# A nanobody against a Nif11 domain-containing protein

An arginine projects from a helix of the target, a Nif11 domain-containing protein, and meets a pair of aspartates on the starting nanobody. Structures and outcomes here are computed, with each mutation's effect inferred from a modelled interface and never measured.

Target sequence: MQPTPMTQTDAAVFGRLIKPDHSDFSPTAAREILSLQFDDDDKARMHQLSLKAQEGTLTPDEQAEIESYRRAGYMLGVLWSKARLSLSRAGLGAANGHHT

Starting nanobody: QVQLQESGGGLVQAGGSLRLSCAASGTDFSRQSMGWYRQAPGKEREFVAAINSVGDTDYADSVKGRFTISRDNAKNTVYLQMNSLKPEDTAVYYCAVSKEPDYWPYLFDYWGQGTQVTVSS

Backbone model:
Amino acid sequence: MQPTPMTQTDAAVFGRLIKPDHSDFSPTAAREILSLQFDDDDKARMHQLSLKAQEGTLTPDEQAEIESYRRAGYMLGVLWSKARLSLSRAGLGAANGHHT
Amino acid sequence: QVQLQESGGGLVQAGGSLRLSCAASGTDFSRQSMGWYRQAPGKEREFVAAINSVGDTDYADSVKGRFTISRDNAKNTVYLQMNSLKPEDTAVYYCAVSKEPDYWPYLFDYWGQGTQVTVSS
């Protein structure tokens, strides 16, 4: 049984902690946060899980694994958003990221 | 309820270009991650490109510098611009969309039927 969406949901609590709409990371901290990413093994695993979900072959443990990746990805994305905003406000714009 | 409709595939000469489109309905795309996968005959489906809800992109190494993913939230559409095409790019290309809003593009839940791209030498 999953927790109900309330003021104490993981997303709401994390948002209050991180404050992703504030641009108050230092440039050094923002760059370090932008360097965080899933490694190639985790990327490959997430692709595999997506394909297994499409095929209908996920086990219950693999369903839990997907939710763990989803939560971690959400948390990292919020941190990246704040980091990018912080660099943009300092006039340093993102020089690295997951796109080319 | 979510429906994904790919278009833009076809036959093209090596070195040519194509633009794939994926129109989606049944969900709000401004907050979803979207992506493209491909499957060549006899091979497993593989990741090509993804774009998250804030516009960050990621690409397979084999297509970096040649392919560009983009999105138009007003049209609920994701695009794949494919330049400098090679015979090894021949595949069925599938659009994918995440079920939940998320910032990371690697977990996809909904898939299109695919569009064939054939690159002749």
């Amino acid at each position: 049984m999953q927790p109900t969406p309330m003021t104490q949901t993981d997303a709401a609590v994390f948002g209050r902690l991180i404050k992703p709409d504030h641009s108050d990371f230092s440039p050094t901290a923002a760059r370090e946060i932008l360097s965080l990413q899933f490694d190639d093994d985790d990327k490959a695993r997430m692709h595999q899980l997506s394909l297994k979900a499409q095929e209908g072959t996920l086990t219950p443990d693999e369903q839990a694994e997907i939710e763990s990746y989803r939560r971690a990805g959400y948390m990292l994305g919020v941190l990246w958003s704040k980091a990018r905003l912080s660099l943009s406000r300092a006039g340093l714009g993102a020089a690295n990221g997951h796109h080319t | 309820q979510v429906q994904l409709q790919e278009s833009g595939g076809g036959l093209v000469q090596a070195g040519g270009s194509l633009r794939l489109s994926c129109a989606a309905s049944g969900t709000d795309f401004s907050r979803q991650s979207m992506g493209w996968y491909r499957q060549a005959p006899g091979k497993e489906r593989e990741f090509v490109a993804a774009i998250n809800s804030v516009g960050d992109t990621d690409y397979a190494d084999s297509v970096k510098g040649r392919f560009t993913i983009s999105r138009d939230n007003a049209k609920n559409t994701v695009y794949l611009q494919m330049n400098s095409l090679k015979p090894e790019d021949t595949a069925v290309y599938y659009c994918a969309v995440s079920k939940e809003p998320d910032y990371w593009p690697y977990l996809f839940d909904y898939w299109g039927q695919g569009t064939q791209v054939t690159v002749s030498s």

Numbering is sequential along each chain, without an antibody scheme. The arginine is target R70, on a mostly helical surface occupied by the binder's CDR3. CDR2 reaches target K43 and R84, while the framework lies against target H47, S50, L51 and Q54.

## 1. L107→F

Binder L107, in CDR3, nestles among target M46, I66, Y69 and R70. With phenylalanine, predicted affinity is lower than for the running best. The ring reaches target L49 and S50 but leaves R70, suggesting a shape that fits the pocket less well.

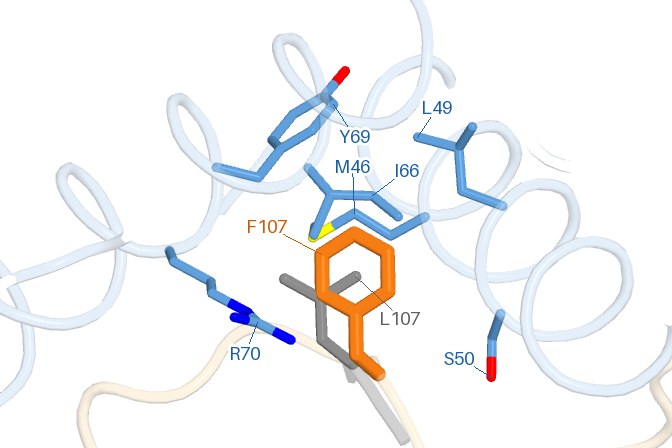
L107→F among target M46, I66, Y69 and R70, with the old side chain gray, the new one orange and target residues blue. Throughout, dashed lines are the polar contacts of just the one model drawn; the text follows the consensus of the predictions, so the two can differ.

## 2. D56→E

Binder D56, in CDR2, forms a salt bridge with target R84. The predicted outcome for binding is essentially no change. Glutamate keeps the bridge and reaches target G97 and H99, apparently to little benefit. The starting design stays.

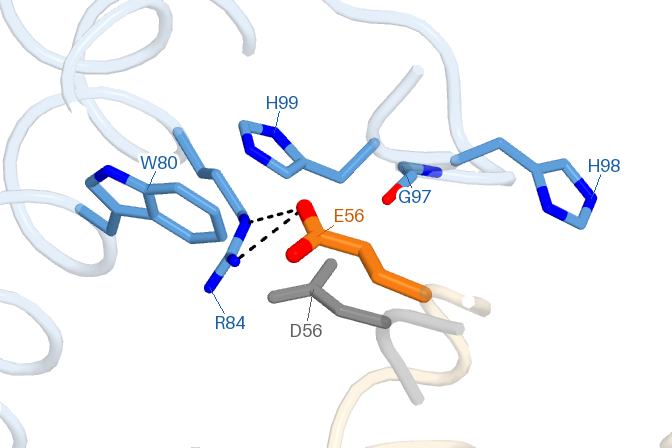
D56→E near target R84, G97 and H99.

## 3. D58→I/D102→I

Binder D58 in CDR2 pairs with target K43, and binder D102 in CDR3 with target R70. The predicted binding call is a large loss. The model cannot place this candidate reliably. Replacing charged partners with hydrocarbon is a plausible cause, but the mutations cannot be judged separately.

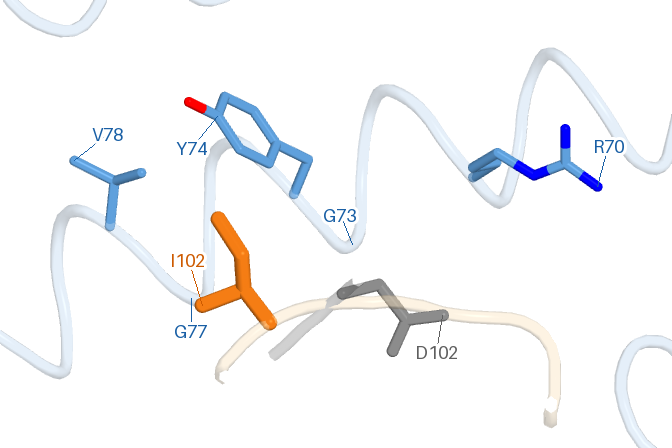
D102→I near target R70, G73 and Y74.

## 4. D56→S

Serine removes the charge that pairs binder D56 with target R84. The computed change in binding is negligible. S56 makes no lasting target contact, so the bridge seems dispensable in the starting design, which remains the running best.

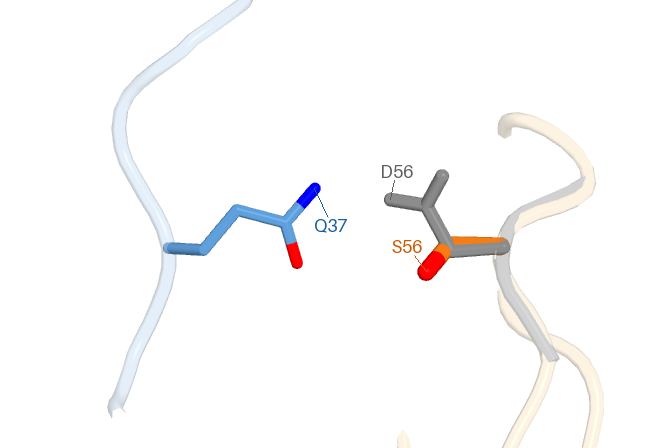
D56→S near target Q37, with the old binder superposed on the new pose.

## 5. L107→Q

Glutamine replaces the binder leucine held by target M46, I66, Y69 and R70. Predicted affinity is far lower than for the running best, and no dependable pose emerges. An amide probably pays too much to shed water in this largely nonpolar pocket.

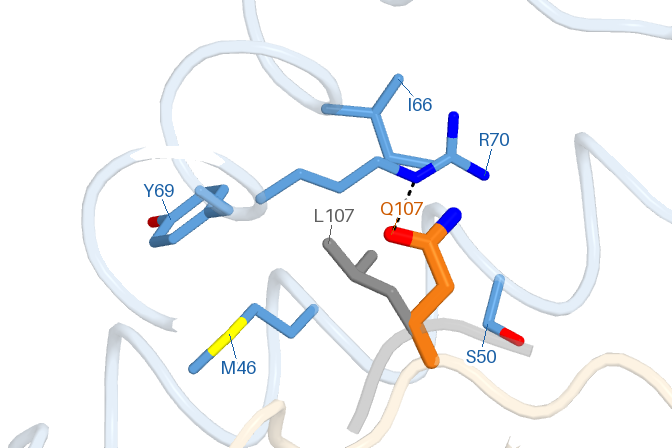
L107→Q among target M46, I66, Y69 and R70.

## 6. F108→N

Binder F108, in CDR3, hydrogen-bonds to target S50 through its backbone. The modelled outcome for binding is a steep decline, with the pose left uncertain. Asparagine could make the same backbone bond, so the contacts do not explain this. The ring may support the loop's own shape.

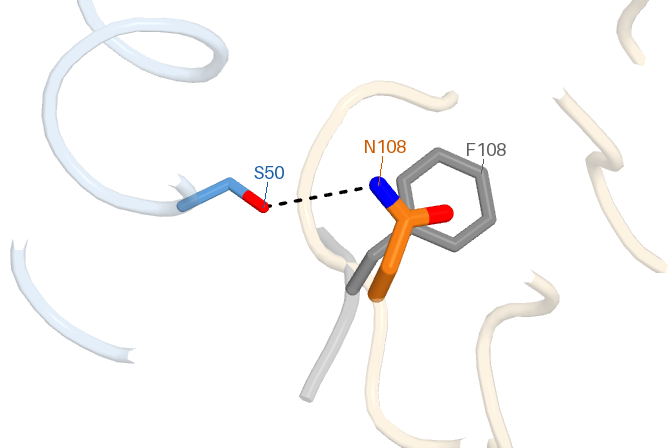
F108→N beside target S50.

## 7. D102→A/Y106→S

In the binder's CDR3, D102 pairs with target R70, while Y106 rests against target K43, M46 and H47 and bonds to S50 through its backbone. The predicted call is a loss. A102 has no lasting contact, and S106 only grazes target H47 and S50. The missing charge, the missing ring or both could be responsible.

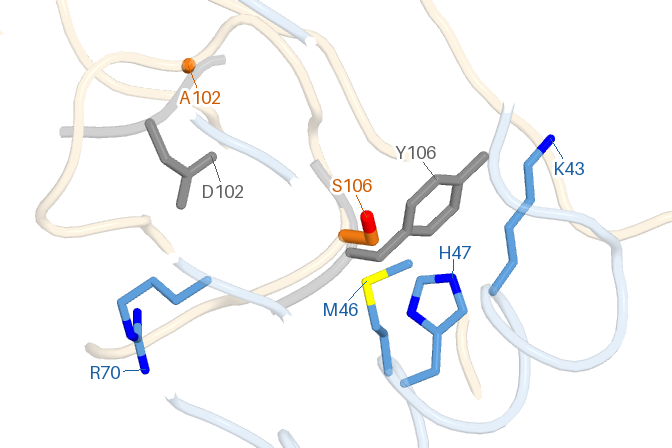
D102→A/Y106→S near target K43, M46, H47 and R70.

## 8. L107→S

Serine takes the place of binder L107 between target M46, I66, Y69 and R70. The computed change in binding is a large decrease, and the model settles on no trustworthy arrangement. A small polar side chain would likely leave the pocket unfilled.

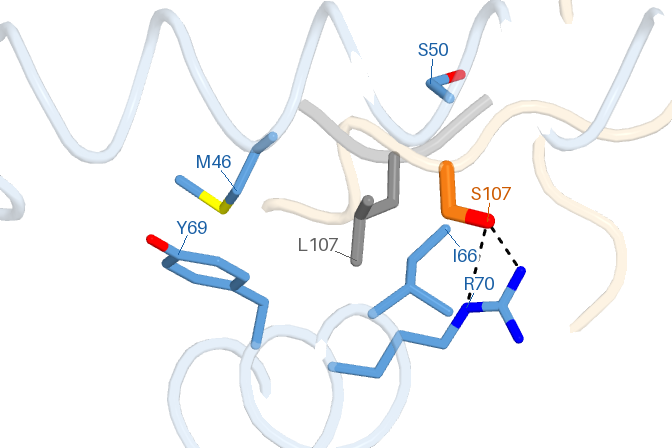
L107→S among target M46, I66, Y69 and R70.

## 9. V54→F

Binder V54, in CDR2, has no consistent contact with the target. With phenylalanine, predicted affinity is higher. The ring lies against target W80, S81 and R84, probably covering an aromatic and arginine surface that valine is too short to use well. This candidate becomes the running best.

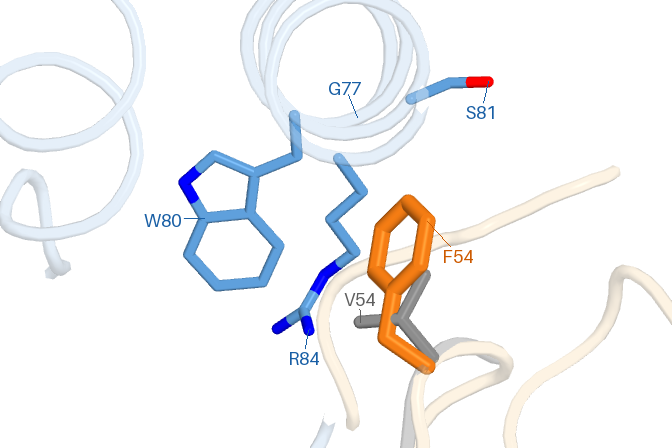
V54→F against target W80, S81 and R84, with the old binder superposed on the new pose.

## 10. D56→H

Histidine replaces binder D56, the partner of target R84, now with F54 nearby. The predicted outcome for binding is a decline. H56 loses the bridge and only brushes target Q37 and H99. Since serine was tolerated earlier, either the ring fits poorly or the bridge matters more alongside F54.

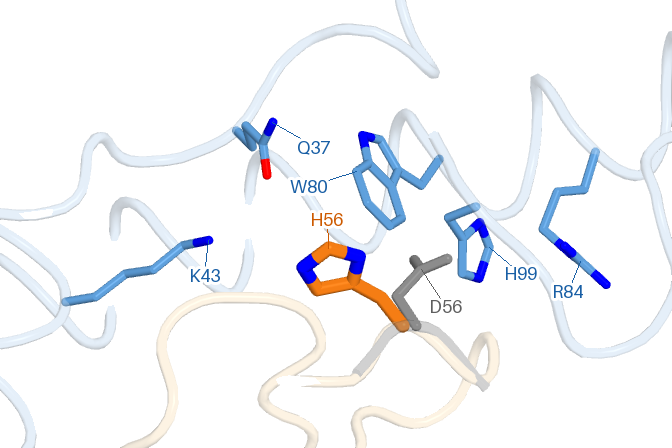
D56→H near target Q37, R84 and H99.

## 11. G55→H

Binder G55, in CDR2, makes glancing contact with H98 in the target's tail. The modelled binding call is about even. Histidine finds no stable partner, which suggests a position at the interface's margin. Glycine stays.

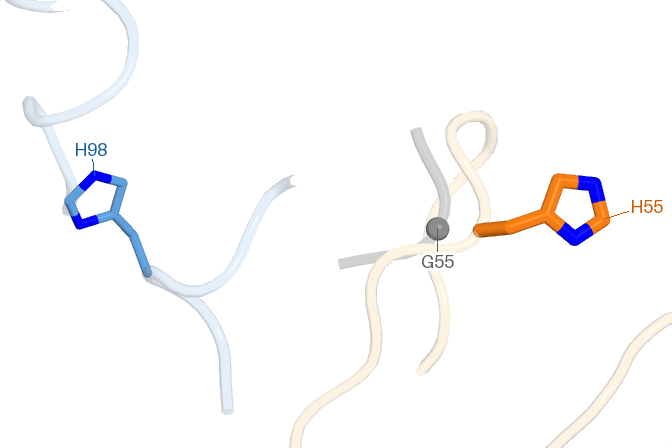
G55→H near target H98.

## 12. L107→E

In the running best, binder L107 touches target M46, Y69 and R70. With glutamate, the computed change in binding is a sharp decrease, and no reliable pose is found. The nearby arginine apparently cannot compensate for burying a charge among nonpolar side chains.

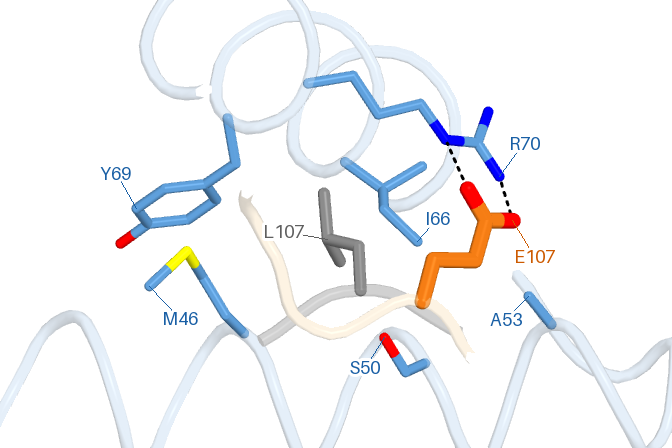
L107→E among target M46, I66, Y69 and R70.

## 13. E100→D/W104→P

In the binder's CDR3, E100 only skims target R70, while W104 spreads across target Q37, F38, L76 and W80. Predicted affinity is higher than for the running best. D100 forms a salt bridge with target R70, and P104 sits against target G73. The bridge or a stiffer loop could help, though this candidate cannot separate them. Both mutations carry forward.

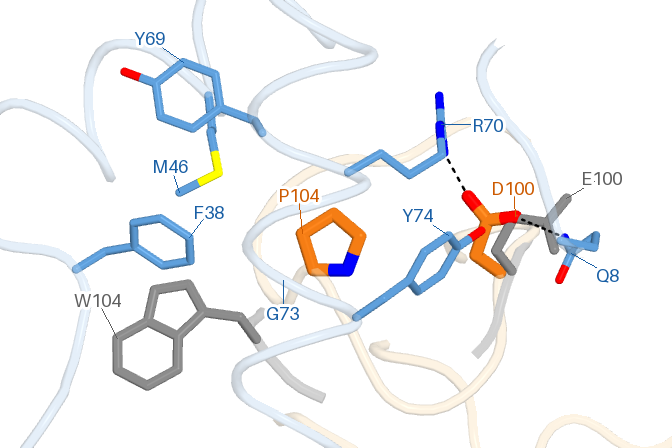
E100→D/W104→P near target F38, R70 and G73.

## 14. P104→W

Tryptophan returns in place of binder P104, which touches target G73, while D100 stays. The predicted outcome for binding is a decline. W104 contacts target W80 and leaves G73. Proline therefore contributes in this background, perhaps by restraining the loop or fitting close to the helix where glycine leaves room. It is retained.

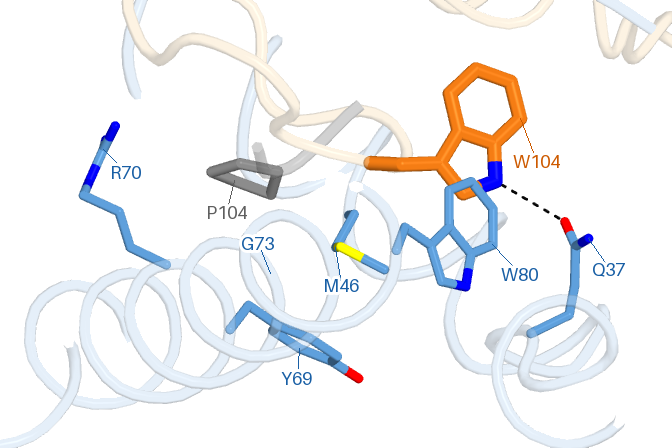
P104→W near target G73 and W80.

## 15. L107→F

Phenylalanine is tried beside the altered CDR3, where binder L107 contacts target M46, I66, Y69 and R70. The predicted call is a loss. The ring keeps those neighbours and adds target L49, but binder W111 loses contact with target S50, as in candidate 1. The extra bulk may shift the adjoining framework.

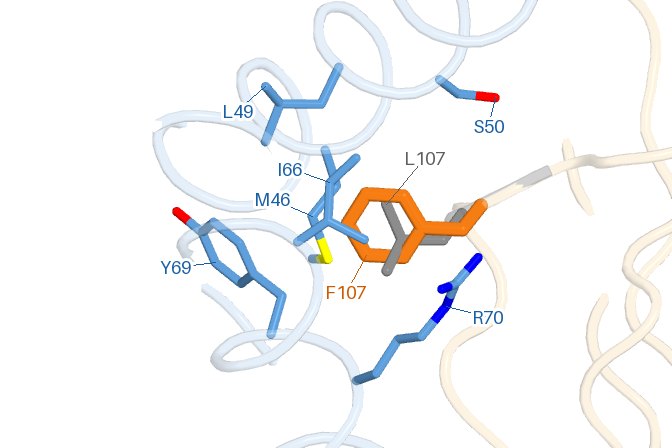
L107→F among target M46, L49, I66, Y69 and R70.

## 16. Y103→A

Binder Y103, in CDR3, leans on target G73. The computed change in binding is an increase. Alanine makes only faint contact there. Binder D58 gains a hydrogen bond to target H47, while binder Y106 loses its backbone bond to target S50. Removing the ring may let the loop settle more comfortably, and this becomes the running best.

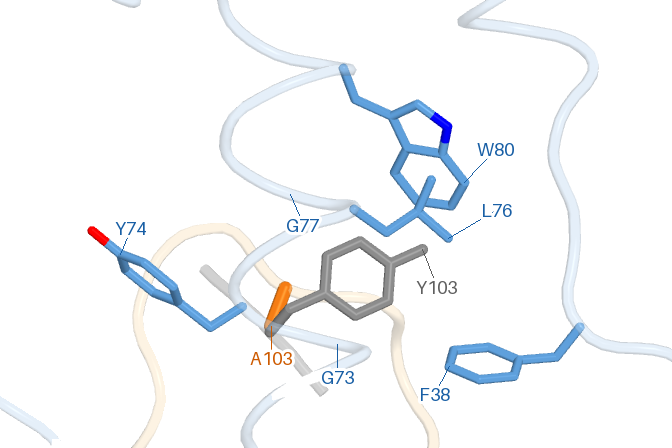
Y103→A near target G73, Y74 and G77.

## 17. S98→T/P101→E

Neither binder S98 nor P101, both in CDR3, has a persistent target contact. Predicted affinity is far lower than for the running best. The replacements make no such contact either. Binder D58 loses its bond to target H47, binder K99 leaves target R70, and binder Y106 regains its bond to target S50. A disturbed loop shape is plausible, but neither mutation is isolated.

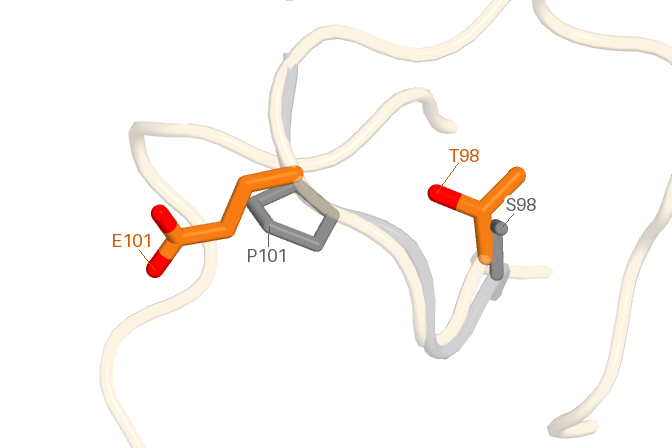
S98→T/P101→E, with no target residue close enough to be drawn.

## The resulting design

The overall best is candidate 16, carrying V54→F/E100→D/Y103→A/W104→P. Its modelled interface is confident, and its predicted binding is far better than that of the start.

Final nanobody: QVQLQESGGGLVQAGGSLRLSCAASGTDFSRQSMGWYRQAPGKEREFVAAINSFGDTDYADSVKGRFTISRDNAKNTVYLQMNSLKPEDTAVYYCAVSKDPDAPPYLFDYWGQGTQVTVSS

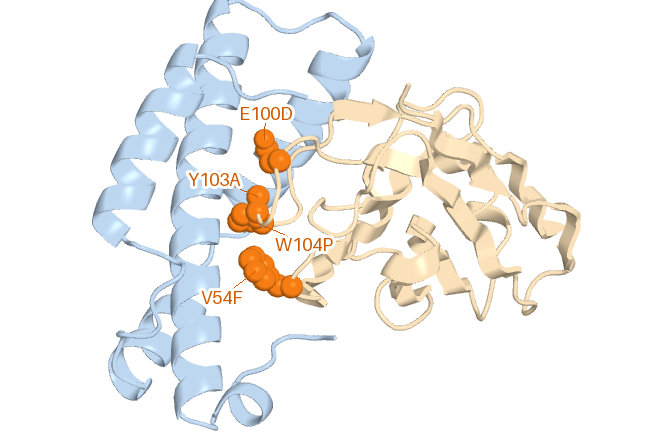
The whole final complex, with the target pale blue, the binder pale orange and side chains that differ from the start as orange spheres.

## What this target wants

The predictions favor leucine at binder 107, in the pocket formed by target M46, I66, Y69 and R70, and an aromatic ring at binder 54, against target W80, S81 and R84. They favor compact residues beside target G73: alanine at binder 103 and proline at 104, which in the final model also touches target F38, L76 and W80.

Binder D100 and D109 pair with target R70, and binder Y106 covers target F38, K43, M46 and H47. Binder D58 and the framework residues Y37, R45, F47 and W111 hold the helix from target H47 to Q54. These acids and contact surfaces are part of the favored model, though none is tested alone. Binder 56 accepts either acid, or serine, in the starting background.

The predictions argue against polar, charged or bulkier residues at binder 107, asparagine at 108 and histidine at 56. They also disfavor the paired mutations tried at 58/102, 102/106 and 98/101, the last showing that even CDR3 residues away from the target need care.